# Fitting a helical minibinder to an MqsR family toxin

The surface covered by the binder consists of a short helix and the loops around it, where hydrophobic side chains lie among polar groups and exposed backbone. It belongs to a type II toxin-antitoxin system MqsR family toxin from Clostridiaceae, and a 63-residue minibinder rests two helices against it.

Target sequence: MITGSWIEDPESVEAFLVEMKNRIQDSYENVKIIKRMRSEDKTFNFQVQYGLTHEIICKELLKLDISNYCYTDNDYDSKRGGVVWIFGQTLIYPGIYSYPEVYIKLKLNSKVICLSFHEKEYPLEYPYN

Starting binder: MEEIVELMIKFISEFQTKLSKKILKMGGEEKELGLKAQEIMRKVFVKLVQEVVKELKEEEAKQ

The predicted pose of the binder on its target:
Amino acid sequence: MITGSWIEDPESVEAFLVEMKNRIQDSYENVKIIKRMRSEDKTFNFQVQYGLTHEIICKELLKLDISNYCYTDNDYDSKRGGVVWIFGQTLIYPGIYSYPEVYIKLKLNSKVICLSFHEKEYPLEYPYN
Amino acid sequence: MEEIVELMIKFISEFQTKLSKKILKMGGEEKELGLKAQEIMRKVFVKLVQEVVKELKEEEAKQ
């Protein structure tokens, strides 16, 4: 159980997805993938392991729909607050045969902020799947 | 440093794509060995990039 997180209604999730995809479709430069470039940076290591370029991650984000939604949470790491949106997706990509289930954490402002894009460490629940 | 890391990821992606195409043209046991070798290489690339980043940060700290 994730304390403090909640499930947004389907209309809110769809609105988030529309706004996110609009920004990505306008330009892949509207996506910022957060990297700390440390040995414990799961997203950085996952990108290296699977050769996930910025373009590839943008294309994967465009595949998300409501069935991929997991939960919403407060952004406890931000001074200005806001919310983060957690999705999960099985990575199906040429040359990758382990089919990892990816934990995706997103924040939406003028850009799409991808805070996490790495293999799940715990089971993900999909309320609208 | 971020630009250098992005270039390394791009090169790794291109290398793995080309390798996969060649492995998929192999047959039987050799194809399965090639796929296993590719997965091992993915893990090796993570260690390689981590070491490069570590050493670059150490060089920055000297300045």
């Amino acid at each position: 159980m994730i304390t403090g997180s909640w499930i947004e209604d389907p209309e809110s999730v769809e609105a988030f997805l529309v706004e996110m995809k609009n920004r990505i479709q306008d330009s892949y430069e509207n996506v910022k993938i957060i990297k700390r470039m440390r040995s414990e940076d799961k997203t950085f290591n996952f990108q290296v392991q699977y050769g996930l370029t910025h373009e590839i991650i943008c294309k994967e984000l465009l595949k998300l729909d409501i069935s991929n939604y997991c939960y919403t949470d407060n952004d406890y790491d931000s001074k200005r607050g806001g919310v983060v949106w957690i999705f999960g997706q099985t990575l199906i990509y040429p040359g990758i045969y382990s089919y990892p289930e990816v934990y995706i954490k997103l924040k939406l402002n003028s850009k799409v902020i991808c805070l996490s894009f790495h293999e799940k460490e715990y089971p993900l629940e999909y309320p609208y799947n | 440093m971020e630009e250098i890391v992005e270039l390394m990821i791009k090169f790794i992606s291109e290398f793995q794509t080309k390798l996969s195409k060649k492995i998929l043209k192999m047959g039987g046991e050799e194809k399965e060995l090639g796929l296993k070798a590719q997965e091992i290489m993915r893990k090796v690339f993570v260690k390689l990039v981590q070491e490069v980043v570590k050493e670059l940060k150490e060089e920055e700290a000297k300045q």

All structures here are computed, and each effect comes from comparing modelled interfaces, not from measurement. Every mutant is built on the current lead, the best design so far, which at first is the starting binder.

## Around the target's Gln49 and Gly51

L35A/R42I comes out far behind in the prediction. In the current lead, binder Leu35 rests against target Tyr97, while binder Arg42 lies along target Gln49 and Tyr50 and hydrogen-bonds to the backbone of Gln49 and Gly95. Alanine has less reach, and an isoleucine side chain cannot form those bonds. The mutant has no reliable placement, so these explanations are inferences.

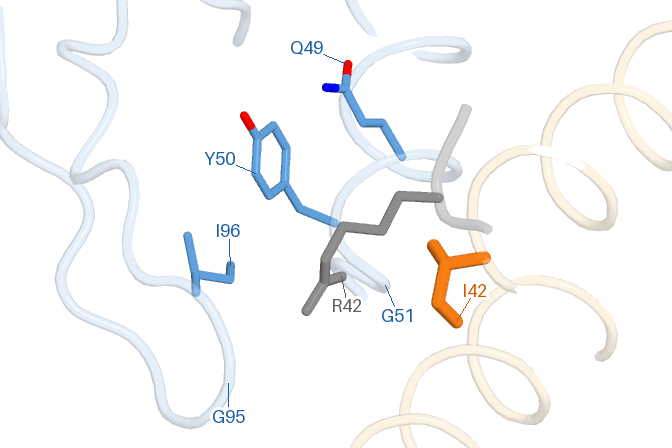
R42I near target Gln49, Tyr50 and Gly95, with the old side chain gray, the new one orange and target residues blue. The close-ups each come from a single predicted structure, whose polar contacts are dashed; only those that persist from model to model count as bonds in the text.

Predicted binding is much weaker for E6Y/I9M, which also fails to settle into a dependable pose. Binder Glu6 normally forms a salt bridge with target Lys35, and binder Ile9 nestles among target Gln47, Val48, Gly51, Leu52 and Thr53. Tyrosine removes the charge, and flexible methionine may fit that niche poorly.

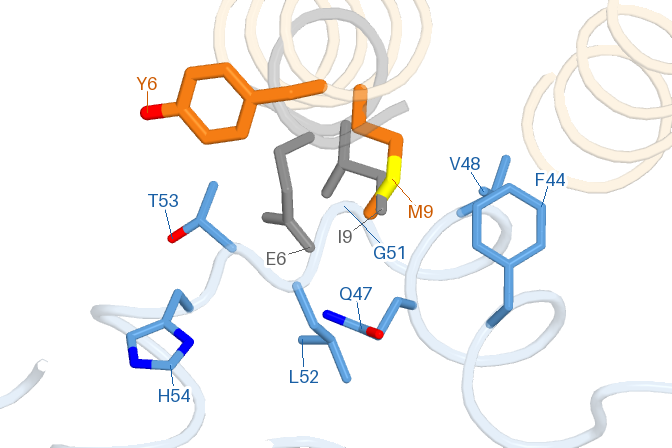
I9M and E6Y beside target Val48, Gly51, Thr53 and His54.

E6D/L35Y/R42V falls far behind in the prediction, with its position on the target uncertain. Aspartate keeps the charge facing target Lys35 but shortens its reach, tyrosine adds bulk beside target Tyr97, and valine gives up arginine's hydrogen bonding. Their effects cannot be separated.

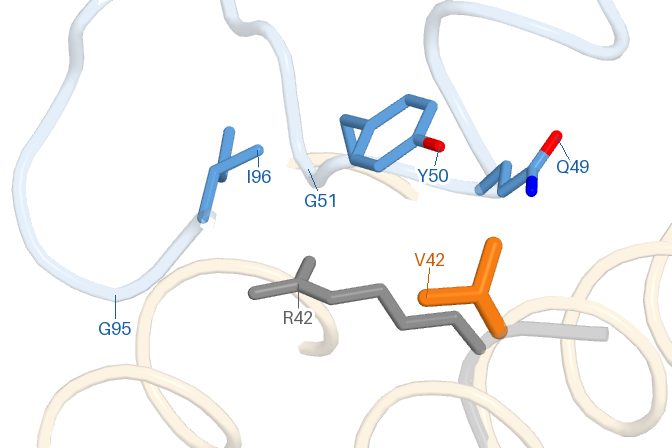
R42V laid onto the current lead's pose, near target Gln49, Tyr50 and Gly95.

With I12L/R42A, predicted binding is again much weaker, and no trustworthy complex emerges. Binder Ile12 only grazes target Val48 and Gly51, so the likelier cost is the alanine, which removes most of a well-connected side chain.

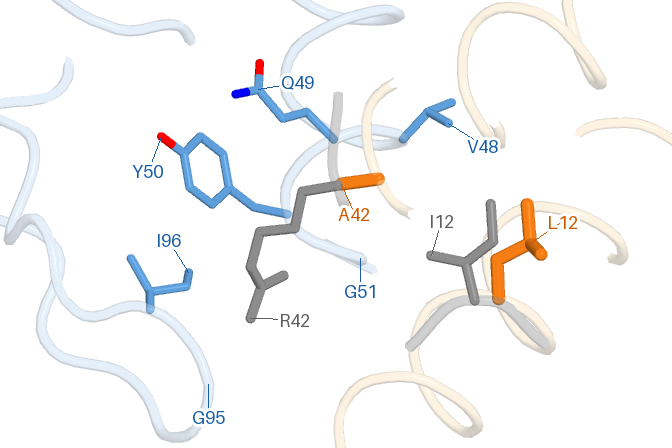
R42A and I12L with target Val48, Gln49, Tyr50, Gly51 and Gly95.

R42T/Q50N comes out behind in the prediction. Binder Asn50 preserves glutamine's hydrogen bonds to target Asn45 and the Ser39 backbone. Binder Thr42 still touches target Gln49 but loses Tyr50 and the backbone bonds, suggesting that a short polar side chain cannot span this site. Elsewhere, binder Glu6 trades target Lys35 for the His54 backbone, and binder Val53 leaves target Phe44.

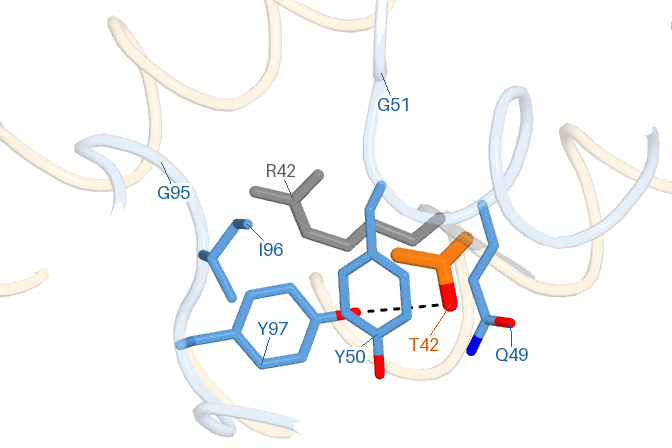
R42T facing target Gln49, Tyr50 and Gly95.

For R42L/V46W, predicted binding is far weaker and the pose is unresolved. Leucine offers no polar group to the target backbone. Binder Val46 already sits against target Asn45, Val48 and Gln49, where tryptophan may be too large.

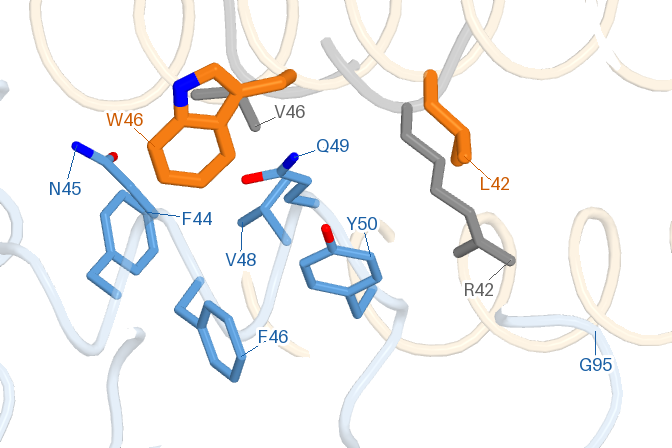
V46W and R42L laid onto the current lead's pose, beside target Asn45, Val48, Gln49 and Tyr50.

## Along the target's helix and its flanking loops

K10R/I12M lands behind in the prediction. Both replacements firm up faint contacts, binder Arg10 with target Thr53 and binder Met12 with target Val48. Meanwhile, binder Glu6 again switches from target Lys35 to His54, and binder Val53 loses target Phe44. Closer local contact evidently need not improve the whole interface.

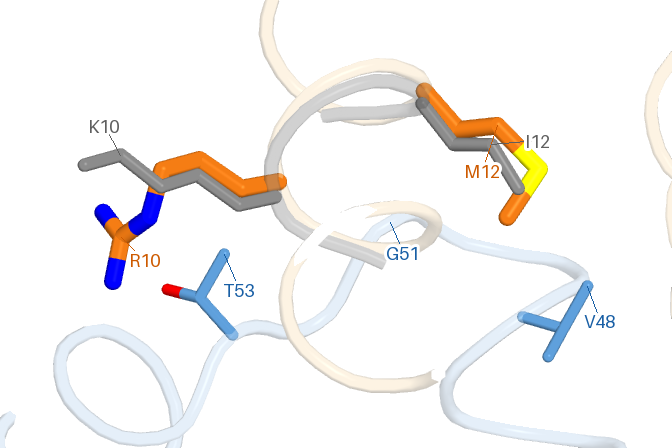
I12M and K10R near target Val48, Gly51 and Thr53.

E2D/I9M has much weaker predicted binding and no dependable placement. Aspartate shortens binder Glu2, which leans on target Met37. Methionine at position 9 has now appeared in separate failing pairs, which casts suspicion on it without isolating it.

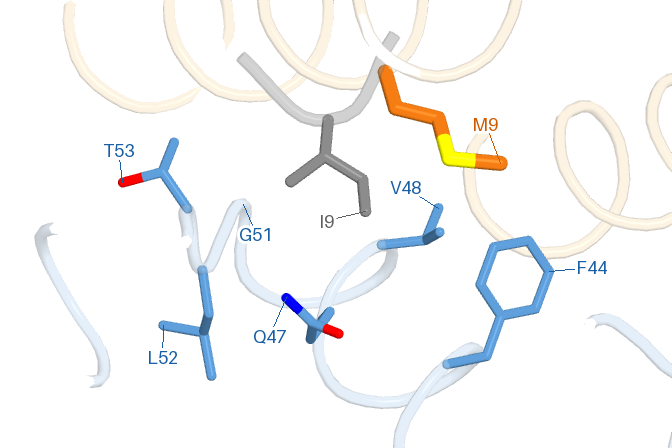
I9M laid onto the current lead's pose, among target Gln47, Val48, Gly51, Leu52 and Thr53.

The prediction puts L35A/R42V/V49L far behind, leaving the pose in doubt. Besides shortening the side chains that reach target Tyr97 and Gly95, this mutant enlarges binder Val49. Leucine may crowd target Phe44 and Val48, which the valine already meets.

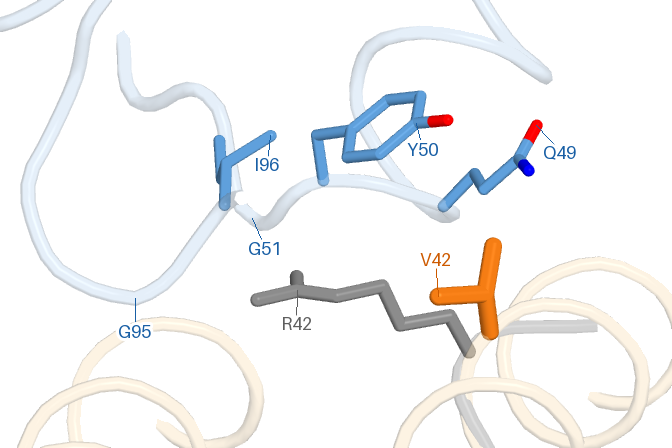
R42V laid onto the current lead's pose, opposite target Gln49, Tyr50 and Gly95.

Predicted binding is weaker with M1F/L24N. Binder Phe1 keeps methionine's contact with target Met37, and binder Asn24 turns a glancing touch on target Tyr97 into a hydrogen bond. However, binder Ile9 loses target Val48, and a bond at the edge may not repay that central hydrophobic contact.

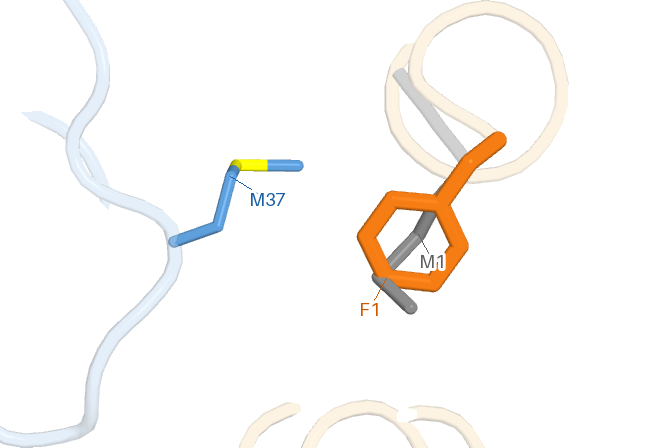
M1F next to target Met37.

E6L/I12F/L35F trails far behind in the prediction and cannot be placed with confidence. Leucine removes the salt bridge to target Lys35, while the phenylalanines bring rings toward target Val48 and Tyr97. Lost charge or added bulk could be responsible.

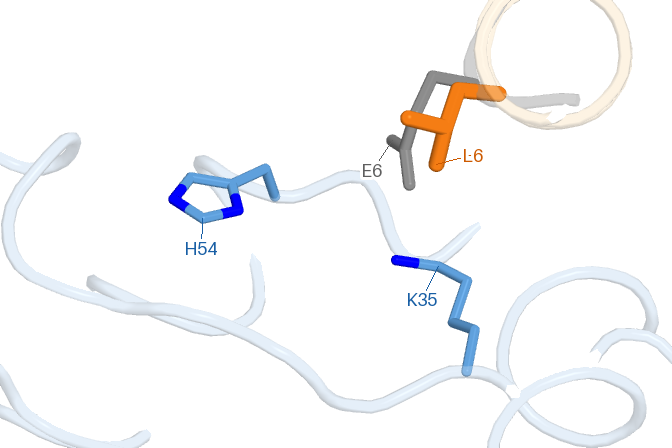
E6L laid onto the current lead's pose, near target Lys35 and His54.

E39V/V46Y/V49W gives far weaker predicted binding, again without a credible pose. Binder Glu39 only skims target Tyr50 and Tyr97, but both original valines sit against the target's helix around Val48. Large rings there would plausibly hold the helices apart.

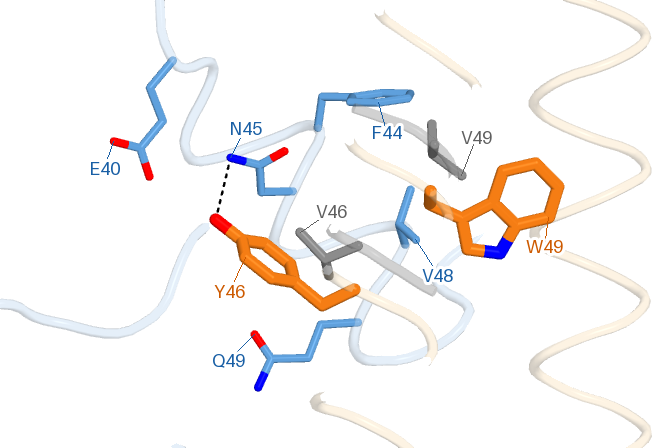
V46Y and V49W facing target Phe44, Asn45, Val48 and Gln49.

E2S/I9V/L24T comes out far behind in the prediction, its placement uncertain. Each replacement shortens a side chain, facing target Met37, Val48 and Tyr97 respectively. Valine lacks just one carbon of isoleucine, but that could matter for a residue as enclosed as binder Ile9.

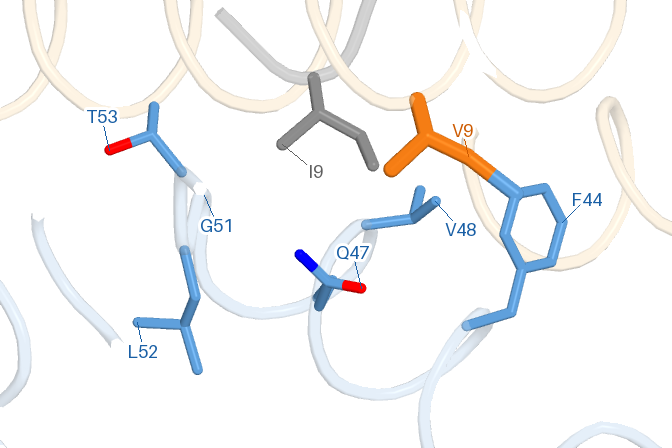
I9V among target Gln47, Val48, Gly51, Leu52 and Thr53.

For S13A/L35F, predicted binding is weaker. Binder Phe35 keeps the contact with target Tyr97. Binder Ala13 still touches target Gly51 but lacks the hydroxyl that bonded to its backbone, a plausible cause of the decline. Binder Glu6 also shifts from target Lys35 to His54.

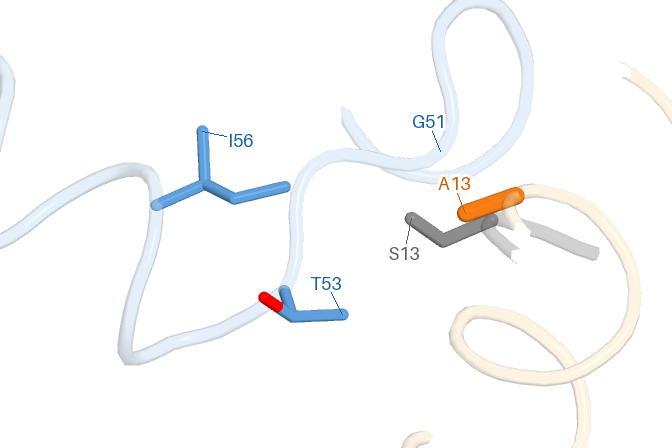
S13A beside target Gly51, Thr53 and Ile56.

## The target's Ser39 and Gly95 loops

T17I/Q50H comes out ahead in the prediction and becomes the current lead. Binder Thr17 had no consistent partner, whereas isoleucine brushes target Tyr93 and Pro94. Binder His50 gives up the bond to the target's Ser39 backbone, keeps the one to Asn45, and lies against Arg38, Ser39 and Phe44. Its ring may help by combining a broad face with hydrogen bonding. Binder Glu6 moves to target His54 and binder Val53 loosens from target Met37 and Phe44, so such shifts do not by themselves dictate the outcome.

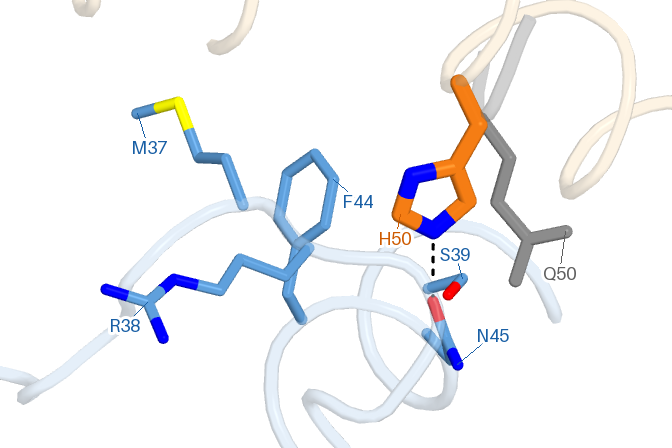
Q50H with target Arg38, Ser39, Phe44 and Asn45.

Against this new lead, I17G/R42A has much weaker predicted binding. Binder Gly17 loses the light contact with target Tyr93 and Pro94, and glycine tends to destabilize helices. Binder Ala42 retains target Gln49 but loses Tyr50 and the backbone bonds. Around target Tyr97, binder Ser20 and Leu24 withdraw as binder Glu39 moves in.

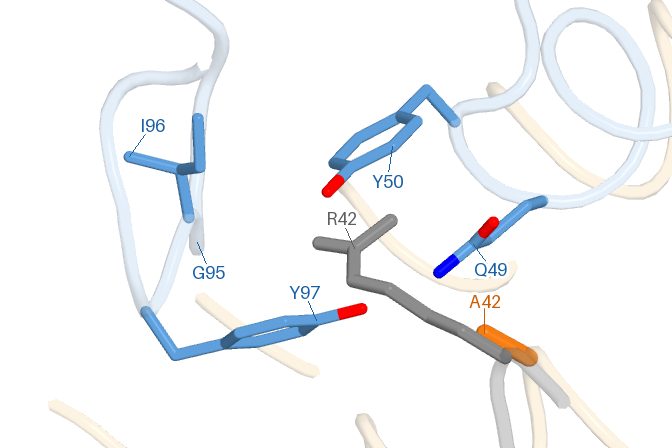
R42A near target Gln49, Tyr50, Gly95 and Tyr97.

L24K/R42V also finishes far behind in the prediction, with no reliable pose. In the current lead, binder Leu24 rests against target Tyr97. Lysine brings a charge to that contact, while valine once more removes the polar reach of binder position 42.

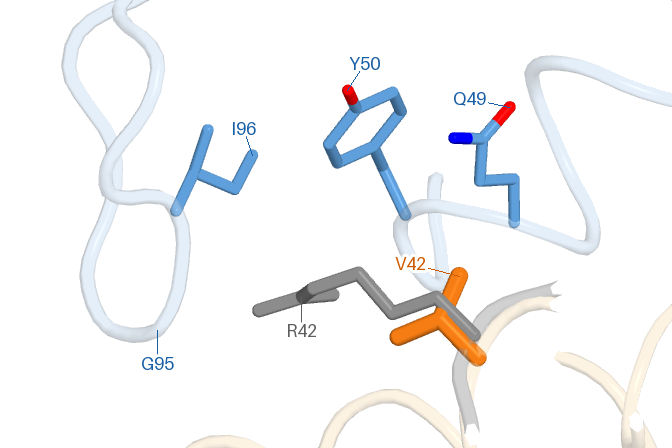
R42V opposite target Gln49, Tyr50 and Gly95.

Predicted binding is stronger for E39Q/R42Q, which takes over as the current lead. Binder Gln39 drops glutamate's faint contact with target Tyr50. Binder Gln42 still lies along target Gln49 and Tyr50 and bonds to the Gly95 backbone, suggesting that length and a hydrogen-bond donor matter more here than positive charge. The target's Gln49 backbone now bonds to binder Gln16 instead. Binder Glu6 regains target Lys35 and binder Ile12 settles against target Gly51, although binder Ser20 and Leu24 leave target Tyr97.

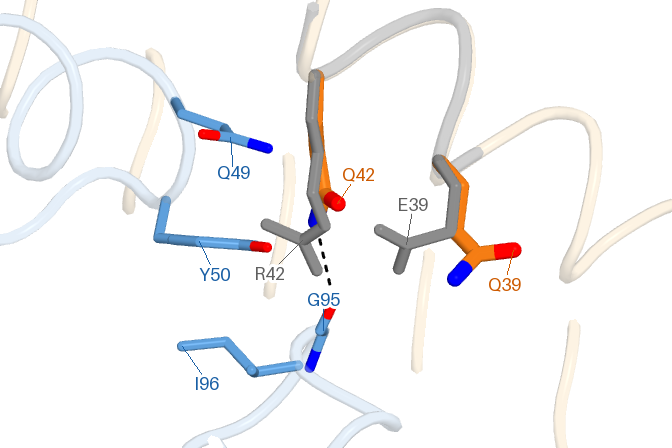
R42Q and E39Q beside target Gln49, Tyr50 and Gly95.

I12F/L35Y/V53I moves ahead in the prediction and is carried forward. Binder Ile53 reaches target Phe44, whereas valine only grazed Met37, and binder Tyr35 maintains the contact with target Tyr97. Binder Phe12 touches target Val48, Gln49 and Gly51 only lightly. Elsewhere, binder Phe45 gains target Val48, binder Ile9 loses target Leu52 and Thr53, and binder Gln16 loses its bond. Better hydrophobic coverage of the target's helix may explain the gain, though no single replacement can be credited. I12F and L35Y each appeared in failing mutants, so their context evidently matters.

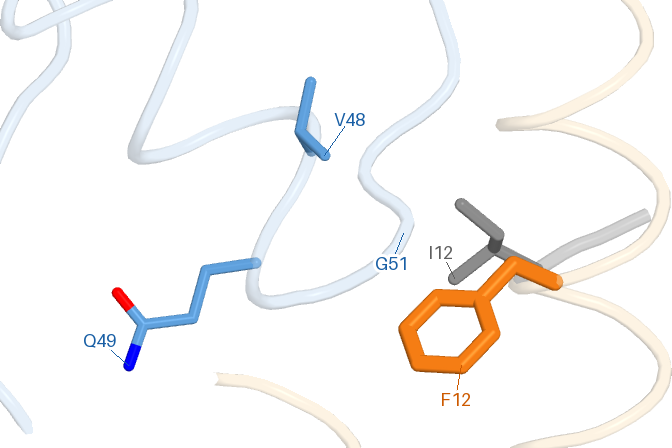
I12F near target Val48, Gln49 and Gly51.

## What this target wants

The best design carries I12F/T17I/L35Y/E39Q/R42Q/Q50H/V53I. Its modelled interface is confident, and its predicted binding is far stronger than that of the starting binder.

Final binder: MEEIVELMIKFFSEFQIKLSKKILKMGGEEKELGYKAQQIMQKVFVKLVHEVIKELKEEEAKQ

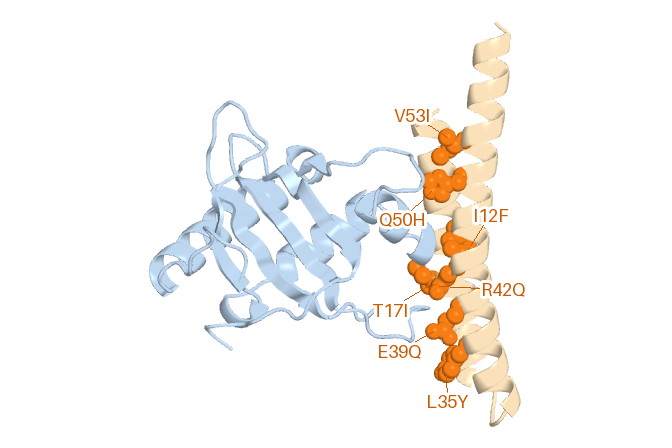
The whole final complex, with the target pale blue, the binder pale orange and side chains that differ from the start as orange spheres.

The predictions favor a hydrophobic centre over target Phe44 and Val48, supplied by binder Val5, Ile9, Phe45, Val46, Val49 and Ile53. Around it they favor polar groups with the right reach: binder Ser13 for the target's Gly51 backbone, a long donor such as binder Gln42 for the Gly95 backbone, and binder His50 for Asn45 and the Ser39 loop. At the edges, binder Glu6 pairs with target Lys35, binder Met1 and Glu2 cover target Met37, binder Ile17 meets target Tyr93, and binder Tyr35 and Gln38 engage target Tyr97.

The predictions argue against short or purely hydrophobic side chains at binder position 42, large rings at 46 and 49, methionine or valine at 9, and the loss of Glu6 or the Ser13 hydroxyl. Because every replacement was tried alongside others, these preferences are inferred from combinations.